A phenylalanine in a loop, with an asparagine on one side and a proline on the other, is the landmark of this binding site. It belongs to the target, a ParB/Sulfiredoxin domain-containing protein from Erysipelotrichales, and the binder set against it was a nanobody of 116 residues.

The target sequence: MKIEAAALSEIQFKECAYPKTLKDSLKRIGLNFPIHVRKLRDGYQCVDGAKRLSAIQQILKEDPAFHKFQSIRILVVETARTAPPYHLHNHH

The starting nanobody: QLQLVESGGGLVQAGGSLRLSCTASGSLRIMGWFRQGPGKEREFVAYIIVATGSTYYADSVKGRFTISRDNAKNTLYLQMNSLKSEDTAVYYCAAQFIEDPDLDVWGKGTRVTVSS

Predicted starting complex, target first:
């Protein structure tokens, strides 16, 4: 099974607060474990990793050309299903 | 305490086998092995999802390496068979903990050298 790649814009997630140390670590060493996602018809939905995505979003806002996050490693952990819409937290 | 302790590295002949261990404390979501060879960037080797037991492998090790976990001992294993010189690297255990799934925790690494 392979880890896949996606642009930040292809991943739906709820923005959340994150420690500055997380952002600093992501800038220095990149994303180690993939973001866990559910496959949608048009993109992905974050299942686990919203803090990391929020930090990456800020990194790209500050430097849109930041090379490490022009693509983001993802792991599809489930296919999209007919679940009711609701606010998602960083767990299921 | 959030700690990872690796063991099992060493020198082995090409074609041989080696088993790495990583003991963790705390409640884990995902555990995995990464490696960094001489002059190379760190690369993913294998993951295991603690709750489901699902495993994921890099293509370069699939069929040769097996990740497993002993839930009772909270210990992660990497069985490495059919070793090649390209497998020479420092191998790192890493984990995400349930209480902070966005924080990666890393071991110090254990060196594996495969001689031809």

Every structure and every shift in binding described here was computed, not measured. A script chose the swaps, making each on the best design so far, the baseline. Residues are numbered sequentially along each chain, not by an antibody scheme.

In the starting model, that phenylalanine, target F33, was surrounded by binder residues I30, F34, Y47, A94, Q96 and D104. Its neighbor N32 took hydrogen bonds from the binder's R42 and D104. Salt bridges joined binder R29 to target D48 and binder D102 to target R52.

With I30E, the first variant, the binder was expected to bind about as tightly as before. The glutamate rested against target F33 as the isoleucine had, and added a hydrogen bond to target H36 on a nearby strand. That bond brought no clear benefit, and the starting design remained the baseline.

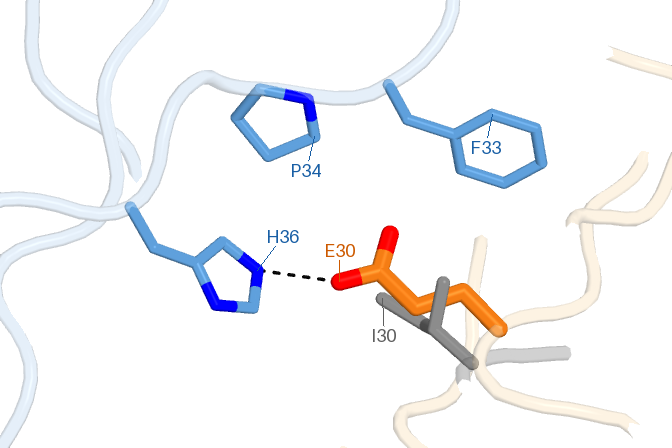
The I30E swap, with the old side chain in gray, the new one in orange, and target F33, P34 and H36 in blue. In every panel, a dashed line is a polar contact in that particular model; the discussion ignores those that don't recur across predictions.

In the model, Y47F left the binder no more or less sticky toward the target. Either ring lay against target I3, F33 and P34, and binder P101 picked up a contact with target D48. The tyrosine's hydroxyl seemed to contribute little in this setting, but removing it gained nothing, so Y47 stayed.

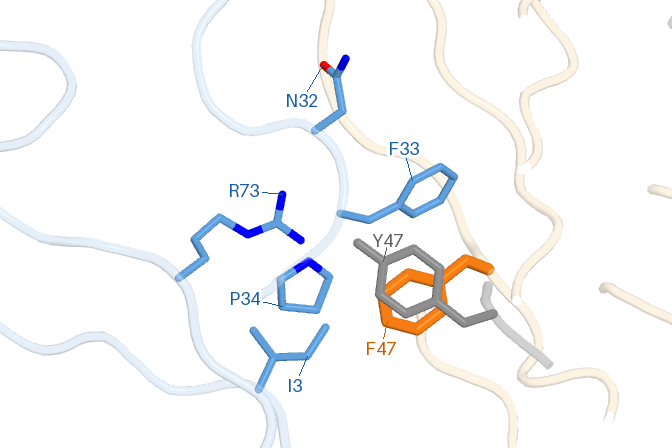
Y47F among target I3, N32, F33, P34 and R73.

A94S was predicted to be roughly neutral for binding and was not kept. The alanine's methyl group had touched target F33. The serine variant could not be placed reliably, so what its hydroxyl did is unknown.

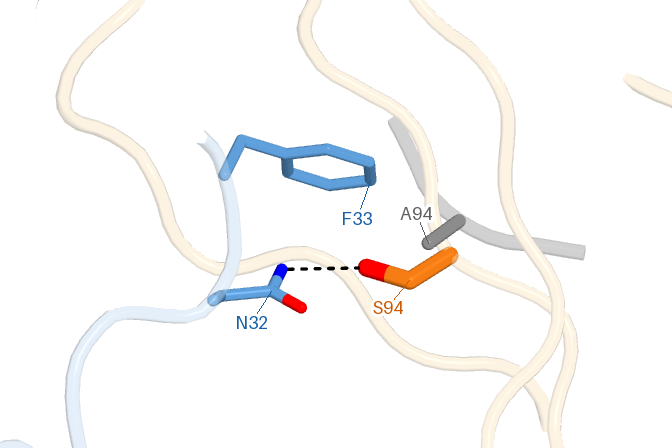
A94S beside target N32 and F33.

D104N had no appreciable effect on computed binding. The aspartate had hydrogen-bonded to target N32 and leaned on F33. The asparagine instead touched N32 and bonded to the target's S25 and G30 backbone, while binder E41 gained a salt bridge to target K68. One set of contacts apparently paid for the other, and the baseline stood.

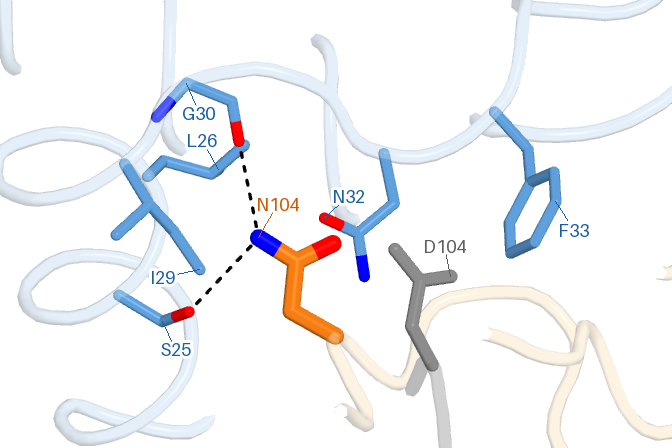
D104N with target S25, G30, N32 and F33.

Against the target, the D104E variant was predicted to perform far better than the baseline. The glutamate kept the hydrogen bond to target N32, nestled against both N32 and F33, and added hydrogen bonds to the backbone of each. Backbone NH groups are good partners for a carboxylate, and one extra methylene probably brought them within reach. E104 was carried forward.

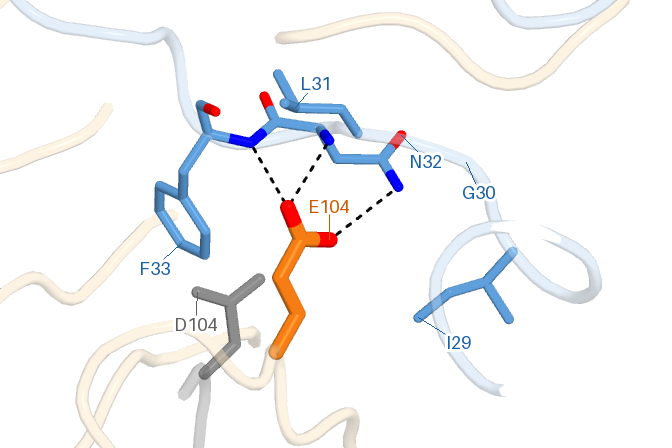
D104E at the target stretch from I29 to F33.

Next to be modeled was E104L, and it appeared to impair binding severely. Leucine is about the size of glutamate, but its side chain cannot hydrogen-bond to the target's N32 and F33. That loss is the likely cause, though no trustworthy pose emerged to confirm it. The glutamate stayed.

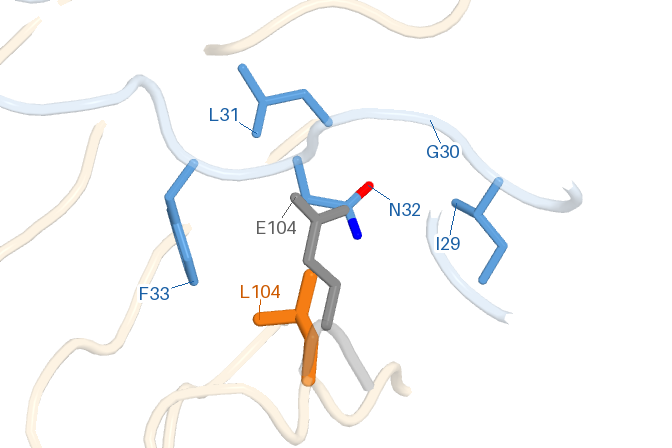
E104L facing target residues I29 through F33.

With M31R, the binder was expected to bind much less tightly, and the swap was dropped. The methionine had only grazed target F33, and the arginine variant had no dependable pose, so contacts do not explain the result. A long, charged side chain may have been hard to fit into this part of the nanobody.

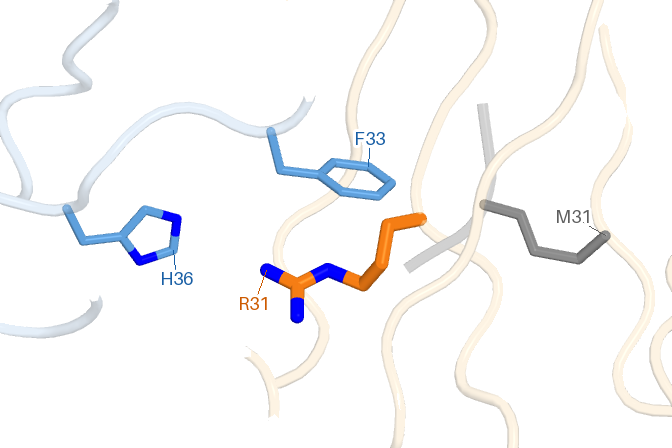
M31R near target F33 and H36.

A95T rendered the modeled binder less sticky toward the target and was set aside. Alanine and threonine alike barely brushed target F33, leaving no obvious explanation at the interface. Perhaps the branched side chain disturbed binder neighbors A94 and Q96, which both touched that ring.

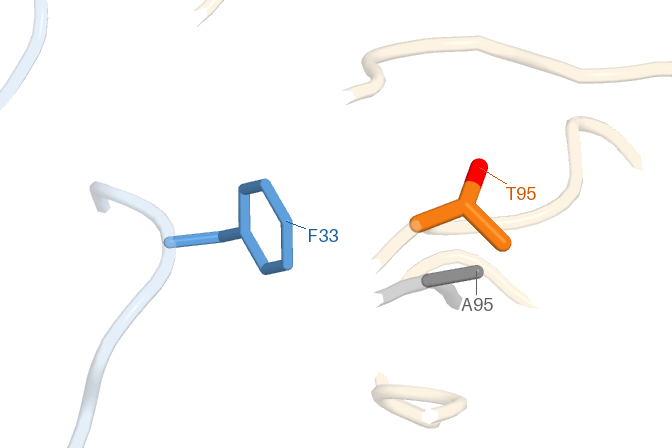
A95T alongside target F33.

E104H came out as strongly unfavorable for predicted binding, so E104 remained. The variant's position on the target was uncertain. Histidine can form hydrogen bonds, but its bulky, mostly neutral ring was presumably a poor substitute for a carboxylate against the backbone of target N32 and F33.

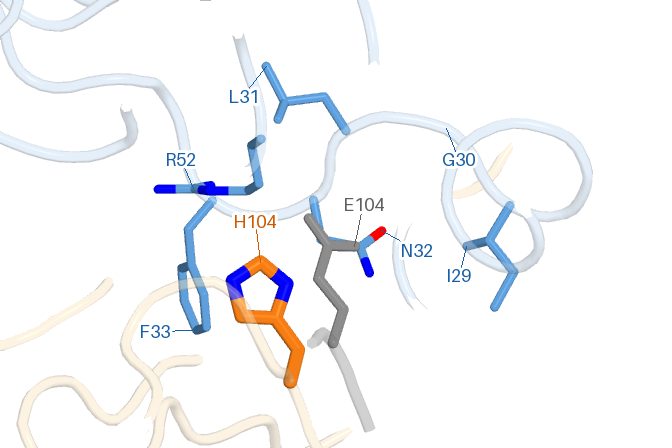
E104H with target I29 through F33, and R52.

A95I weakened binding in the prediction and was discarded. Despite its size, isoleucine made no more than the alanine's glancing contact with target F33. A polar and a nonpolar replacement had now both lost ground, suggesting that bulk or branching was the trouble at binder position 95.

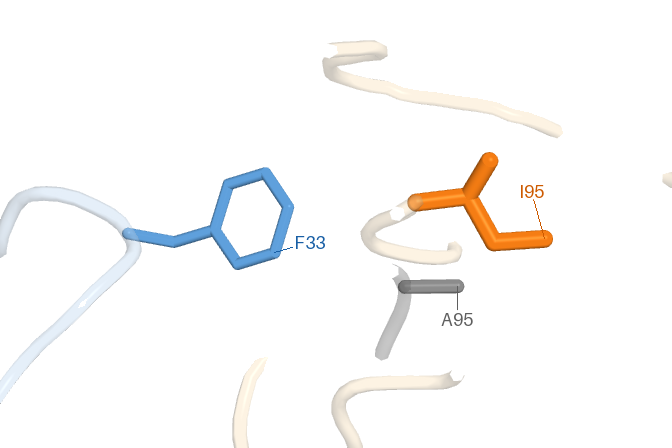
A95I next to target F33.

The D102S variant was computed to perform far worse than the baseline and went no further. The aspartate had sat against L22 and R52, both in target helices, and formed a salt bridge with the arginine. The serine variant gave no reliable pose, but such a small, neutral residue would lose the charge pairing and probably some packing too.

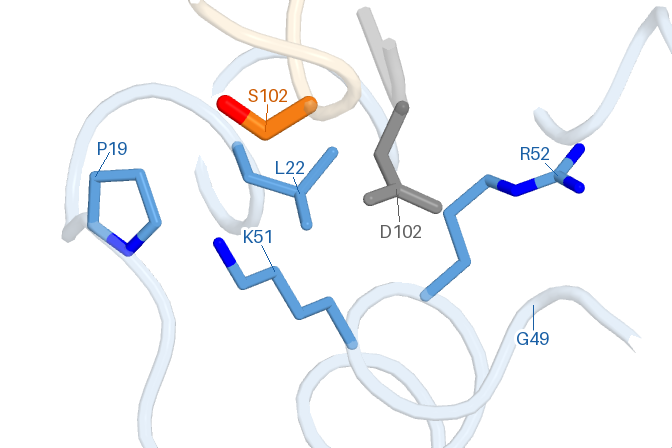
D102S among target P19, L22, G49, K51 and R52.

When Y47D was modeled, it appeared to impair binding greatly. The tyrosine had covered target I3, F33 and P34, whereas the aspartate kept only F33 and made a hydrogen bond to target H36. The binder also shifted, pulling its D102 off target R52 and breaking the bond from its E104 to the target's N32 backbone. The ring, which was retained, seemed to help position the whole interface.

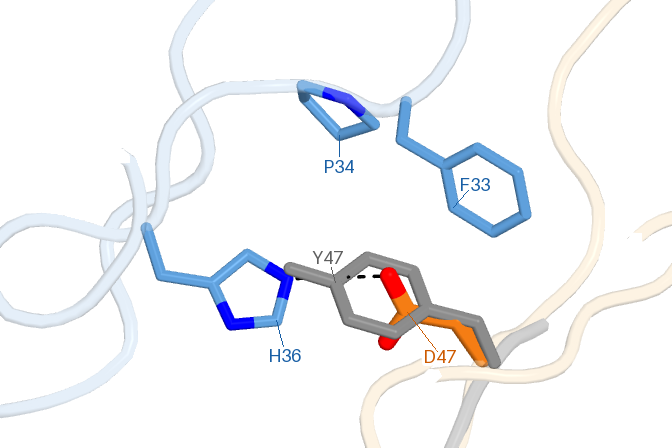
Y47D with target F33, P34 and H36, the old binder superimposed on the new pose.

With E104T, the binder was expected to hold the target far more loosely, and the baseline was unchanged. No pose could be assigned with confidence. Threonine offers a hydroxyl, but it lacks the length and charge that likely let glutamate grip the backbone of target N32 and F33.

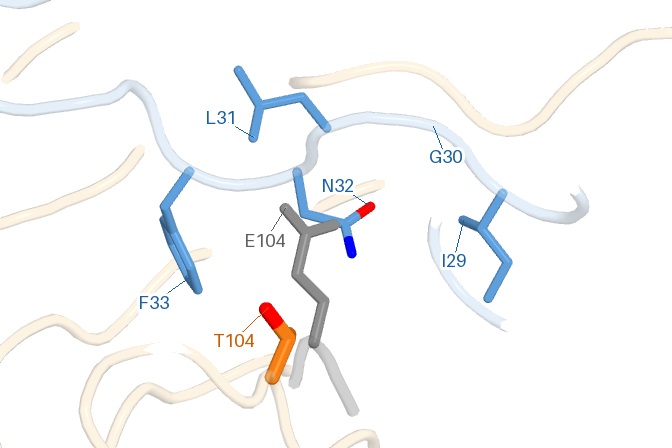
E104T beside the target segment I29 to F33.

Tried again on the current baseline, I30E made the binder stickier toward the target in the model. As before, glutamate preserved the contact with target F33 and added a hydrogen bond to target H36, so local contacts do not explain the different outcome. Possibly binder E104 now held the target loop well enough for that bond to count. E30 joined E104 in the baseline.

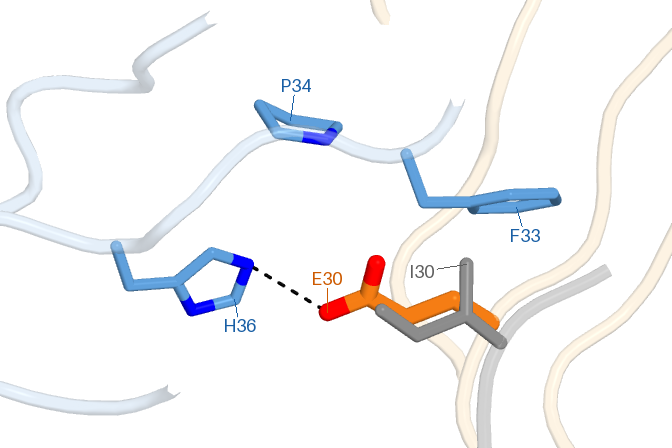
I30E against target F33, P34 and H36.

D102F was predicted to be unfavorable for binding and was not adopted. The phenylalanine still lay against target R52, but gave up the salt bridge and the contact with target L22. Aromatic rings can pair well with arginine, yet here a negative charge seemed the better partner.

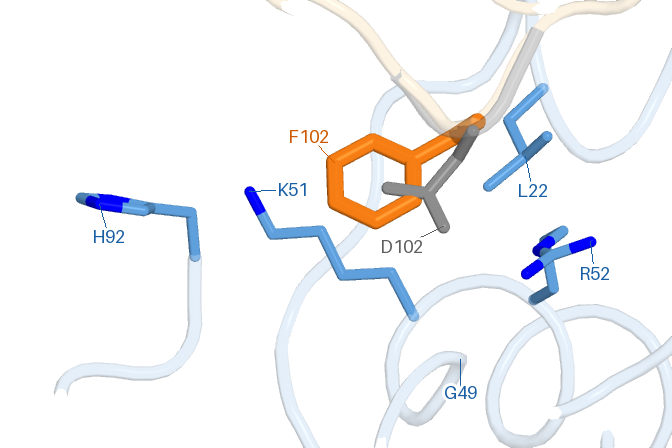
D102F with target L22, G49, K51 and R52.

D102W weakened computed binding, leaving D102 in place. Tryptophan touched target L22 and R52, as the aspartate had, and reached target P19 as well, but could form no salt bridge. Every neutral residue tried here had lost ground, which points to the charge. Packing may explain why the aromatics fell less far than serine, although serine was tried on an earlier baseline.

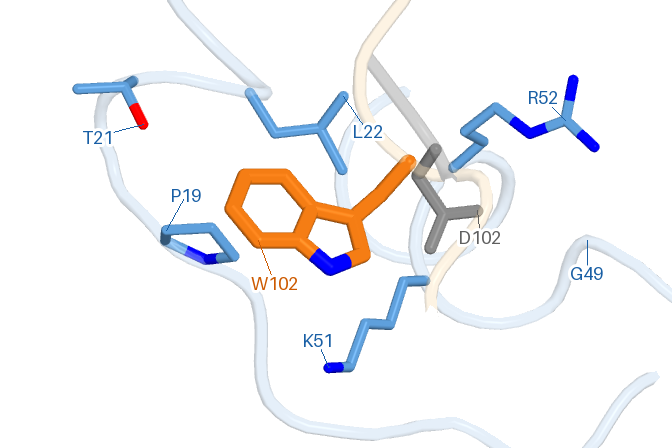
D102W among target P19, T21, L22, K51 and R52.

The R29K variant was predicted to outperform the baseline. Like arginine, lysine formed a salt bridge with target D48 while sitting near the positive target R52, and binder E30 now came close to the similarly charged target D48. Nothing in those contacts accounts for the gain, though lysine's smaller charged tip may fit this mix of charges more easily. K29 was carried forward.

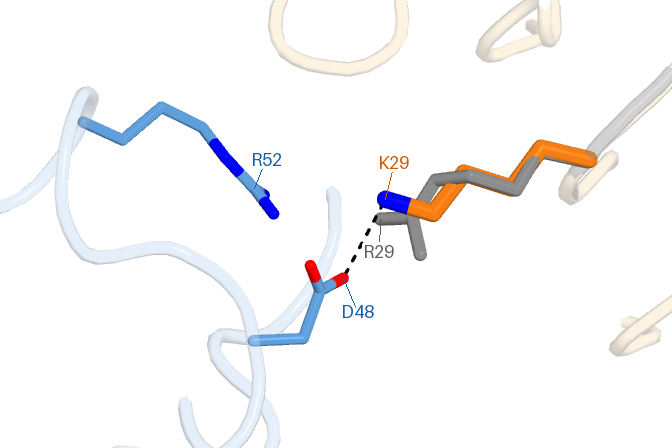
R29K beside target D48 and R52.

Modeling Y47W suggested that it sharply impaired binding. In this baseline, the tyrosine touched target I3, F33 and P34 and also hydrogen-bonded to target H36. Tryptophan kept only F33 and P34, while binder E30 lost its contact with target F33 and binder W106 gained one. The larger ring probably upset the fit around the target loop, and Y47 stayed.

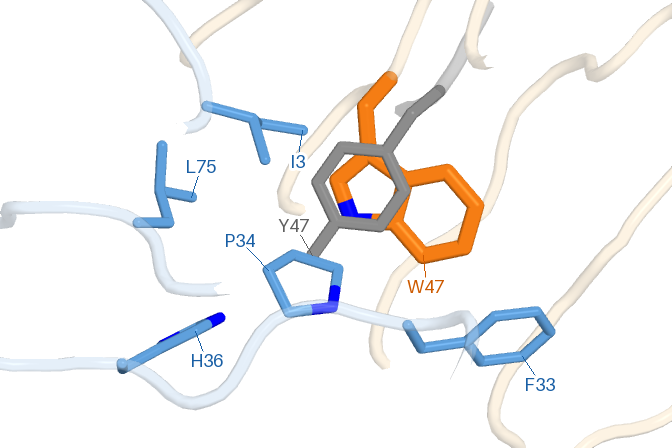
Y47W with target I3, F33, P34, H36 and L75.

Q96L improved predicted binding and was kept. Both side chains pressed against target F33, but leucine offered a wholly nonpolar surface, plausibly a better match for the ring than glutamine's amide. Binder L103 also gained a contact with target L22, which may have contributed.

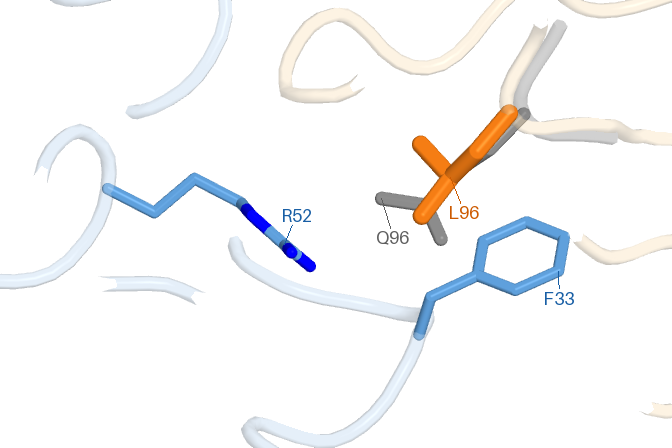
Q96L near target F33 and R52.

That variant was the best design overall, combining D104E, I30E, R29K and Q96L. It was predicted to bind far better than the starting nanobody, and its interface was modeled with confidence.

The final sequence: QLQLVESGGGLVQAGGSLRLSCTASGSLKEMGWFRQGPGKEREFVAYIIVATGSTYYADSVKGRFTISRDNAKNTLYLQMNSLKSEDTAVYYCAALFIEDPDLEVWGKGTRVTVSS

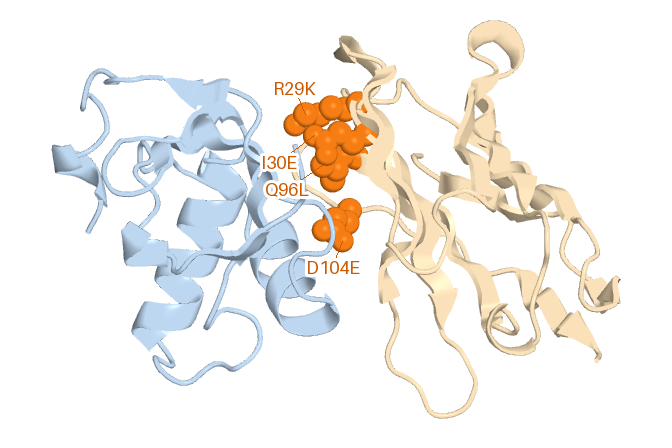
The final complex, with the target in pale blue, the binder in pale orange, and the side chains that differ from the start as orange spheres.

For this target, the predictions favor a binder that surrounds the F33 ring and hydrogen-bonds to the loop carrying it. The largest gain came from glutamate at binder position 104, apparently long enough to put a carboxylate against the backbone of target N32 and F33. Around the ring, the favored binder residues were F34, A94, L96 and a tyrosine at 47, where phenylalanine did about as well in the starting design. Farther out, the predictions favor aspartate at 102 for target R52, lysine at 29 for target D48, and glutamate at 30 for target H36, which helped only once E104 was present. Binder F44, I49, Y56 and W106 supplied further packing but were never varied.

The predictions argue against leucine, histidine or threonine at binder position 104, against removing the negative charge at 102, and against either a small acid or an oversized ring at 47. They also disfavor arginine at 31 and branched side chains at 95, even though the original residues there hardly met the target.